Biochemist: The target is a cupin domain-containing protein from Sphingomonadales: MARDVYDLETCPLHLGLGAQALVQPPFTGMEWYESYAARTAKDGAEGRLVTIHRFSESWDSWEMHPLGDEVVLCLSGAITLHQENADGSTSVVTLGPHEYAVNPPGTWHTADVAGEAAVLFITAGAGTEHRPRKAAEA

The starting antibody Fv, numbered sequentially along each chain, is: VH: QVQLVQSGAEVKKPGSSVKVSCKASGYTFSLELLHWVRQAPGQGLEWMGIIFPRLDWTYYNQRFKGRVTITADESTSTAYMELSSLRSEDTAVYYCARMDINYYKETYWGQGTLVTVSS VL: DIVMTQTPLSLSVTPGQPASISCRSSQSLAHSRLGNLLHWYLQKPGQSPQLLIYKVSNRASGVPDRFSGSGSGTDFTLKISRVEAEDVGVYYCMQDFQLPLTFGQGTKLEIK

Predicted complex (target, then binder):
Amino acid sequence: MARDVYDLETCPLHLGLGAQALVQPPFTGMEWYESYAARTAKDGAEGRLVTIHRFSESWDSWEMHPLGDEVVLCLSGAITLHQENADGSTSVVTLGPHEYAVNPPGTWHTADVAGEAAVLFITAGAGTEHRPRKAAEA
Amino acid sequence: QVQLVQSGAEVKKPGSSVKVSCKASGYTFSLELLHWVRQAPGQGLEWMGIIFPRLDWTYYNQRFKGRVTITADESTSTAYMELSSLRSEDTAVYYCARMDINYYKETYWGQGTLVTVSS
Amino acid sequence: DIVMTQTPLSLSVTPGQPASISCRSSQSLAHSRLGNLLHWYLQKPGQSPQLLIYKVSNRASGVPDRFSGSGSGTDFTLKISRVEAEDVGVYYCMQDFQLPLTFGQGTKLEIK
Repeated sequence: MARDVYDLETCPLHLGLGAQALVQPPFTGMEWYESYAARTAKDGAEGRLVTIHRFSESWDSWEMHPLGDEVVLCLSGAITLHQENADGSTSVVTLGPHEYAVNPPGTWHTADVAGEAAVLFITAGAGTEHRPRKAAEA
Repeated sequence: QVQLVQSGAEVKKPGSSVKVSCKASGYTFSLELLHWVRQAPGQGLEWMGIIFPRLDWTYYNQRFKGRVTITADESTSTAYMELSSLRSEDTAVYYCARMDINYYKETYWGQGTLVTVSS
Repeated sequence: DIVMTQTPLSLSVTPGQPASISCRSSQSLAHSRLGNLLHWYLQKPGQSPQLLIYKVSNRASGVPDRFSGSGSGTDFTLKISRVEAEDVGVYYCMQDFQLPLTFGQGTKLEIK
């Protein structure tokens, strides 16, 4: 049979144990993450979710992924990543097309976007936490 | 140009079923989400469910509790919504719609299909 | 399910005057990365709904700049700076923060 083609902006990809690449149902909102976690529970902390998101605004929240690295790869436009260091300072890096950075486990991060950006994420998302972002940080 | 063209109006008796079709053109039907929304006369909009044709992946509003079945035929680029055990309260205009959480410029609605349930 | 509550449910407005419609959600619609997933639709008489504003404040293609949206979290507002005859219809807020998608009850706008 011919192999099907998918759009990563619509259907995320799960990289699972046994070197599997498993097309996911379309992202439909926050309930998707709970069903994803249930579907892929056997892969534990080793599973990775590959997504593309488009942004036209800076993020309202900080995120932290406690159980693995997150790759942030800019596909188009520019995204400025803020990463909280252990000493409480913030590292700031701006990614243009094809540039990437890594959020290590436990690293609080947020982002600024001027104009538009399309960004690819490879995330070990189990246990992800969020906290509000204060407007002065933009 | 994206178009969603729905089947014509239907009159049904209580207890029967109705199947409304939605033929898509102008985009890759099998790789995009398609929603069904209804509107009773003089009332607001009520979301019924969604399908992703390539994976035959569906999610239904629990308010319909198993009375709704959404299917798709990739070869004809046509989606179907079937509502069973019809009641007079199911009298409504039924819409198919393409709504994309990541790219709102791609939002399109069918013309609507009036389904009247009367004895 | 996220309940969306619109106020008022009807408006009668003199042409050229402003209008304001509130939408309140039963929980926050703020996505950490995607912003507030709250949208406004207009259904003109005899037509299918059409997208008016997406993600709170972004006008859909072809929407006049007299339409503006604001808000965050659970409280959102659609404003029309000067109402025109072509603006009559029913306005709905809608969330796609999570399934099931839910709409407000609608606000019917009329010209008096």

All structures here are modelled, and every binding effect is a prediction rather than a measurement.

What does heavy F52H do?

Structural biologist: It is predicted to stabilize the complex and becomes the baseline. In CDR-H2, histidine keeps phenylalanine's contacts with target C11 and P26 but gives up target T10. Heavy L33 now reaches that threonine, heavy L55 meets target P26, and heavy Y103 meets target R54. The smaller ring may let surrounding residues settle closer.

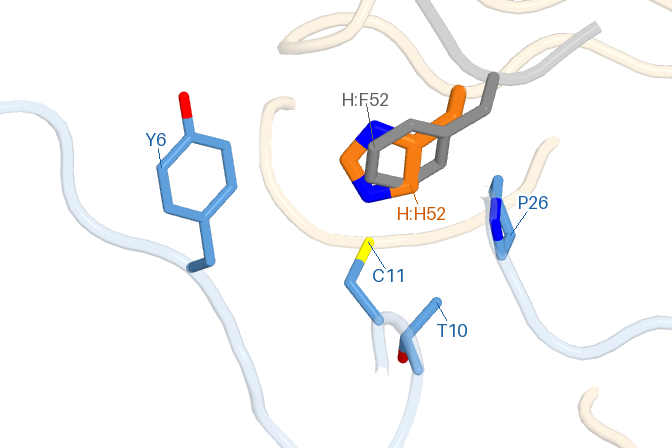
Heavy F52H near target Y6, T10, C11 and P26, with the old side chain gray, the new orange and target residues blue. The close-ups each come from a single predicted structure, whose polar contacts are dashed; some don't hold up in repeat predictions, and the text doesn't count them.

Biochemist: And light L101Y?

Structural biologist: Predicted affinity rises, so the edit is kept. Leucine at this CDR-L3 position has no consistent target contact, whereas tyrosine hydrogen-bonds to the backbone of target T28. Heavy I101 also comes to rest against that residue. Tyrosine's length and hydroxyl probably let it reach a polar group that leucine cannot use.

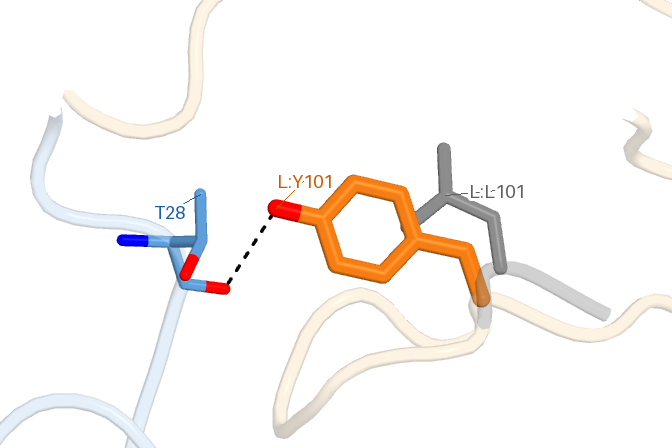
Light L101Y beside target T28.

Biochemist: How about heavy R54K/light S32A?

Structural biologist: Predicted binding is unchanged, and the baseline stays. In CDR-H2, lysine still lies against target D4 and Y6, trading arginine's hydrogen bond to the target V5 backbone for a salt bridge with D4. In CDR-L1, alanine touches target H130 but loses serine's hydrogen bond to it. A few other contacts disappear, so gains and losses may cancel.

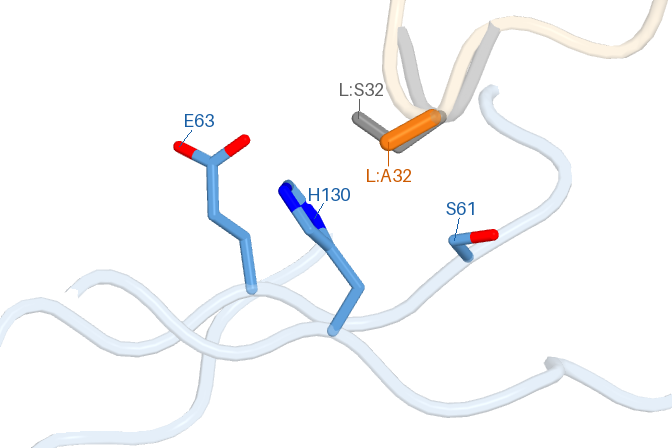
Light S32A with target S61, E63 and H130.

Biochemist: What happens with heavy E32K/light H31L?

Structural biologist: The modelled interface improves, and both edits join the baseline. In CDR-H1, glutamate hydrogen-bonds to target T10 but sits near the like charge of target D7; lysine forms a salt bridge with that aspartate. In CDR-L1, leucine keeps histidine's contact with target M30 and adds G29. Hydrogen bonds also appear from heavy N102 to target H53 and from light N58 to target S56. Relieved repulsion and nonpolar packing could both help, but their contributions cannot be separated.

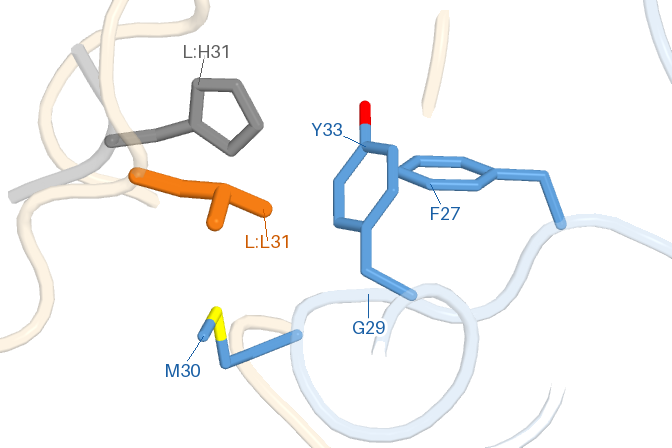
Light H31L among target F27, G29, M30 and Y33.

Biochemist: What about light R33K?

Structural biologist: Predicted affinity holds steady, so arginine stays. This CDR-L1 residue nestles against target F55, W59 and F121 while pairing with target E63 and E70. Lysine loses the E70 salt bridge but keeps the rest, suggesting that either long, positive side chain suits this aromatic, acidic site.

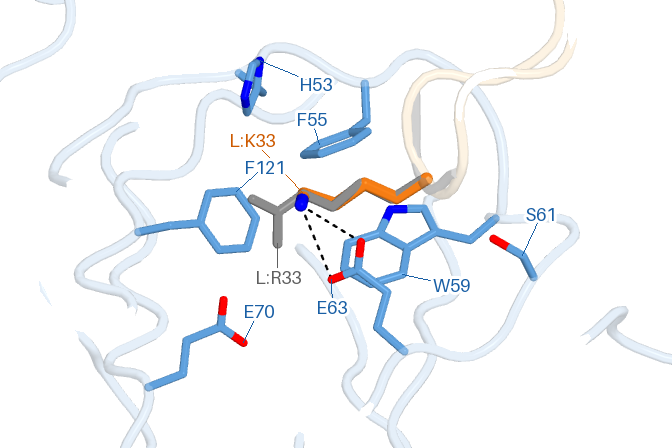
Light R33K with target F55, W59, E63, E70 and F121.

Biochemist: And light Q98R?

Structural biologist: It leaves predicted binding about the same and is not kept. Glutamine in CDR-L3 only grazes target T28, M30 and E31. Arginine leans on M30 and forms a salt bridge with target E34, but the cost of ordering and desolvating it may offset that gain.

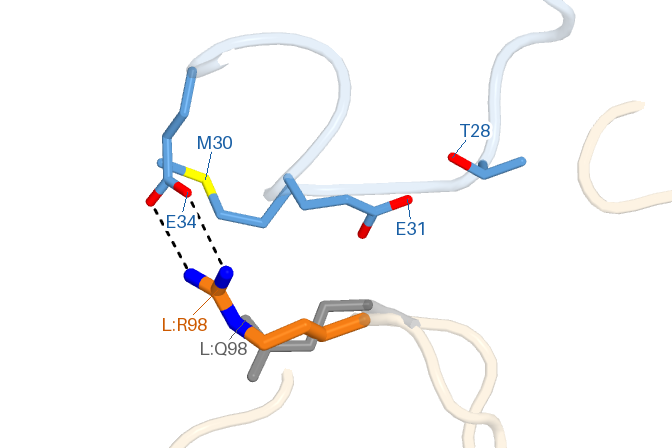
Light Q98R near target T28, M30, E31 and E34.

Biochemist: How does the candidate with heavy H52F/light S32Y fare?

Structural biologist: Predicted binding is essentially unchanged, and the baseline stands. Phenylalanine regains target T10, while heavy L33 loses it and heavy L55 loses target P26. Tyrosine gives up serine's hydrogen bond to target E63, keeps target H130 and adds M30. Since histidine was favored earlier, tyrosine may be compensating, though this pair cannot establish that.

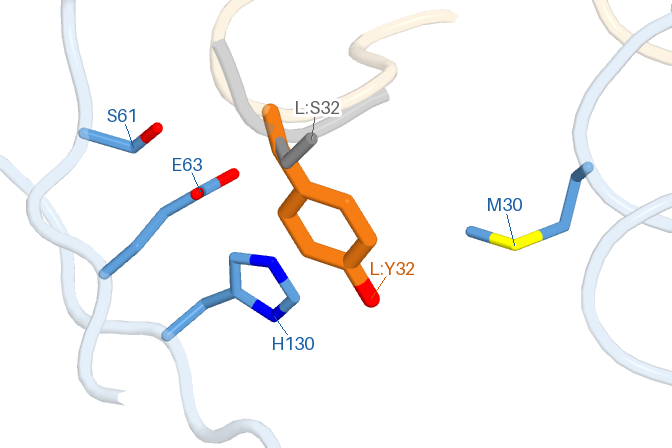
Light S32Y beside target M30, S61, E63 and H130.

Biochemist: What about heavy K32Y/light S32G?

Structural biologist: Predicted affinity stays level, and neither edit is carried forward. Tyrosine replaces the salt bridge to target D7 with a hydrogen bond and packing. Glycine loses serine's hydrogen bond to target E63 and only skims target H130, while heavy L31 loses target V5. A neutral hydrogen-bond donor may therefore be an adequate partner for target D7.

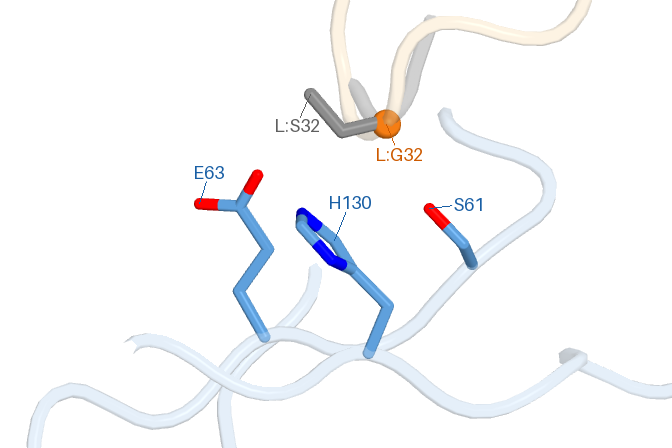
Light S32G near target S61, E63 and H130.

Biochemist: And light L31Y/Q98I?

Structural biologist: This candidate is predicted to destabilize the complex, so the baseline stays. Tyrosine keeps target M30 but exchanges leucine's contact with target G29 for F27 and Y33. Isoleucine presses against target E31, which glutamine only brushes, and the light L99 backbone loses its hydrogen bond to that glutamate. Ring bulk or the lost bond could be responsible; neither edit is tested alone.

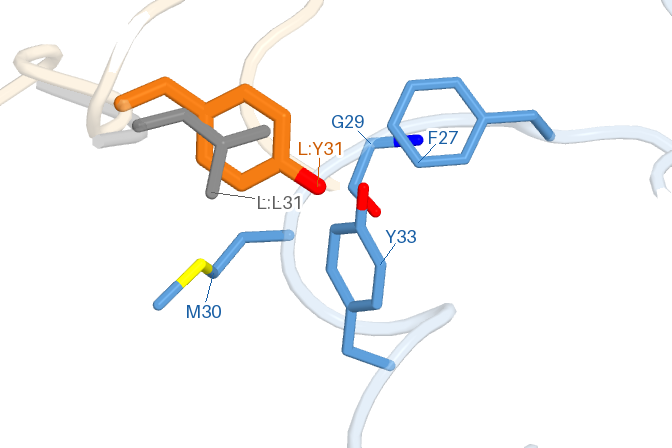
Light L31Y among target F27, G29, M30 and Y33.

Biochemist: What does heavy K105E do?

Structural biologist: The modelled interface neither improves nor deteriorates, and lysine remains. Reversing this CDR-H3 charge removes a salt bridge with target E116 and leaves glutamate without a lasting partner. Heavy N102 gains a hydrogen bond to the target I52 backbone. Either that compensates, or the bridge may contribute little.

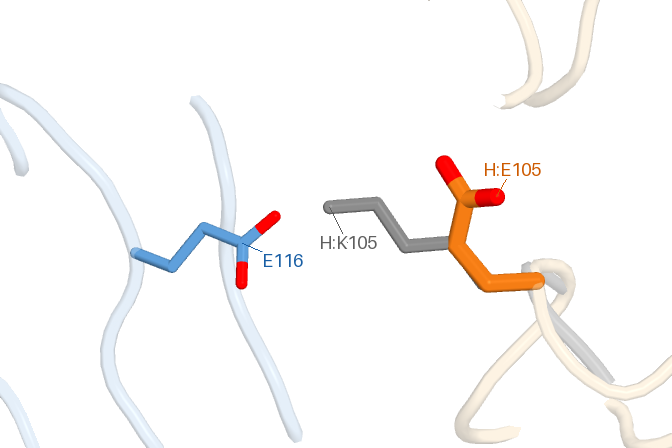
Heavy K105E with target E116.

Biochemist: And heavy I101M, in the same loop?

Structural biologist: Predicted binding is comparable, so isoleucine stays. Methionine keeps target F27 and T28 and also reaches G29. Heavy N102 swaps its hydrogen bond with target H53 for bonds to the backbone of target I52 and R54, and the light S32 backbone bonds to target S61. The contacts do not explain why these additions bring no benefit.

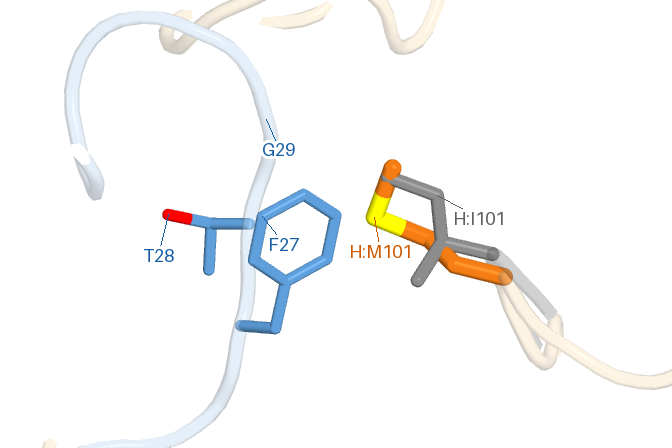
Heavy I101M beside target F27, T28 and G29.

Biochemist: How about light F97Y?

Structural biologist: Predicted affinity is unchanged, and phenylalanine is retained. Both CDR-L3 residues rest against target M30 and make a backbone-to-backbone hydrogen bond with it. The added hydroxyl finds no target partner, which probably explains the tie.

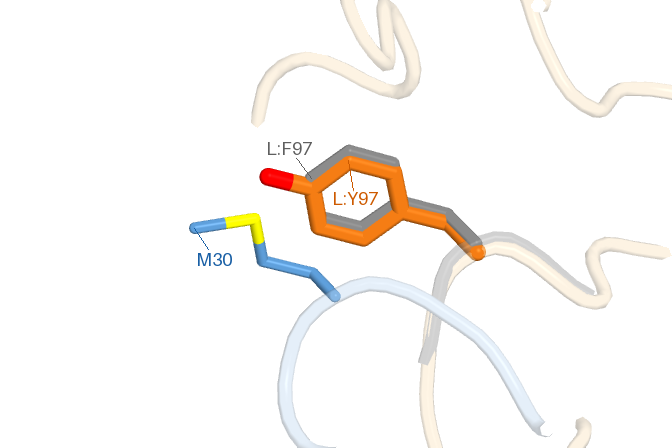
Light F97Y next to target M30.

Biochemist: What happens with heavy H52G?

Structural biologist: Predicted binding is about the same, and the baseline keeps histidine. Glycine gives up the contacts with target C11 and P26, while heavy L55 shifts from target P26 to V23. Histidine's earlier advantage may thus owe more to removing phenylalanine's bulk than to its own contacts.

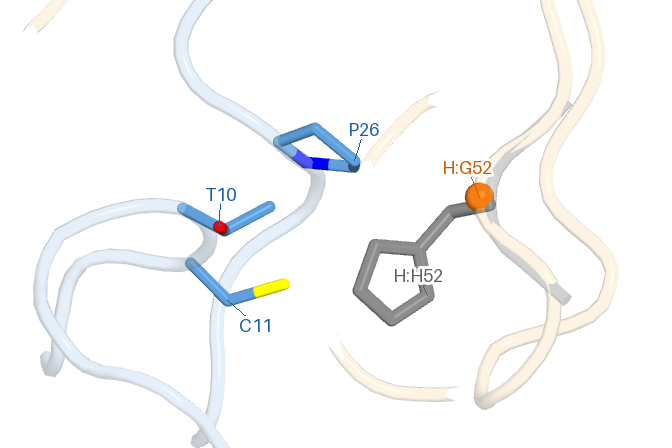
Heavy H52G near target T10, C11 and P26.

Biochemist: And heavy L31N?

Structural biologist: There is no clear change in predicted affinity, so leucine stays. In CDR-H1, it lies along target V5, Y6 and D7. Asparagine still touches the latter two, hydrogen-bonds to the V5 backbone, and bonds through its own backbone to target T10. Polar contacts seem able to replace some nonpolar packing here.

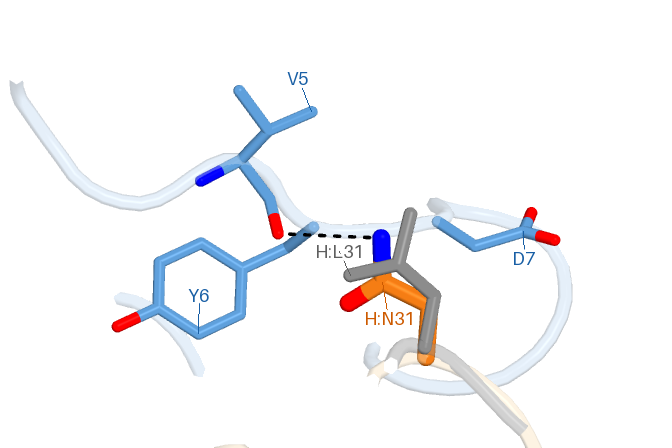
Heavy L31N alongside target V5, Y6 and D7.

Biochemist: What about light D96T?

Structural biologist: Predicted binding is unchanged, and the edit is not kept. Both residues sit at the fringe of target T28 and G29, although with threonine heavy I101 loses target T28. This CDR-L3 position probably engages the target too lightly for its charge to matter much.

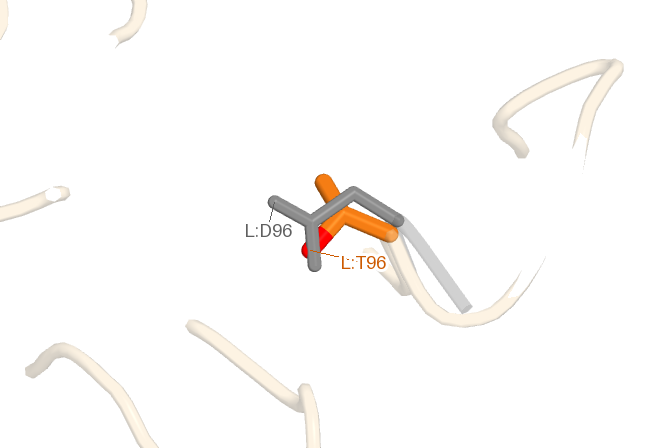
Light D96T, with no target residue close enough to draw.

Biochemist: Which design is best overall?

Structural biologist: The baseline carrying heavy E32K/F52H and light H31L/L101Y. Its predicted binding is far stronger than that of the start, and its interface is modelled with confidence: VH: QVQLVQSGAEVKKPGSSVKVSCKASGYTFSLKLLHWVRQAPGQGLEWMGIIHPRLDWTYYNQRFKGRVTITADESTSTAYMELSSLRSEDTAVYYCARMDINYYKETYWGQGTLVTVSS VL: DIVMTQTPLSLSVTPGQPASISCRSSQSLALSRLGNLLHWYLQKPGQSPQLLIYKVSNRASGVPDRFSGSGSGTDFTLKISRVEAEDVGVYYCMQDFQLPYTFGQGTKLEIK

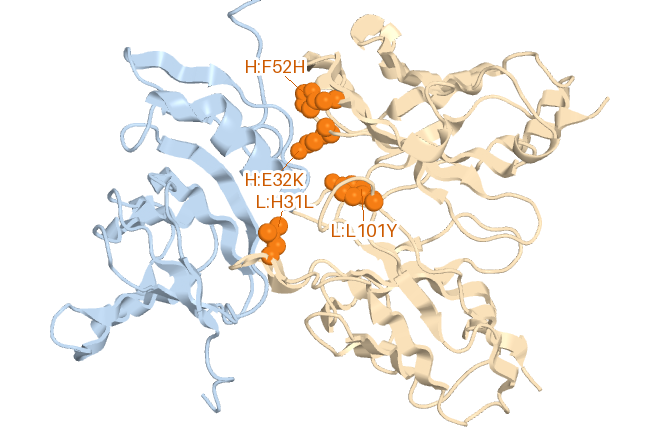
The final complex, with the target pale blue, the binder pale orange and side chains that differ from the start as orange spheres.

Biochemist: What does this target want from a binder?

Structural biologist: The predictions favor nonpolar and aromatic coverage of target P25 through E31, supplied by heavy L33, L55, W57 and I101 and light L31, F97 and L99. Light Y101 adds a hydrogen bond to the target backbone there, and heavy position 52 appears to prefer something smaller than phenylalanine.

Around that core, they favor complementing the target's acidic residues: lysine or a neutral donor at heavy position 32 for target D7, and a long positive side chain at light position 33 for target E63 and the nearby aromatics. Heavy positions 31 and 105 and light positions 32 and 96 tolerate the changes tried, and an extra salt bridge need not raise predicted affinity.

They argue against leaving leucine at light position 101, against combining light Y31 with light I98 and, more tentatively, against placing a negative charge beside target D7.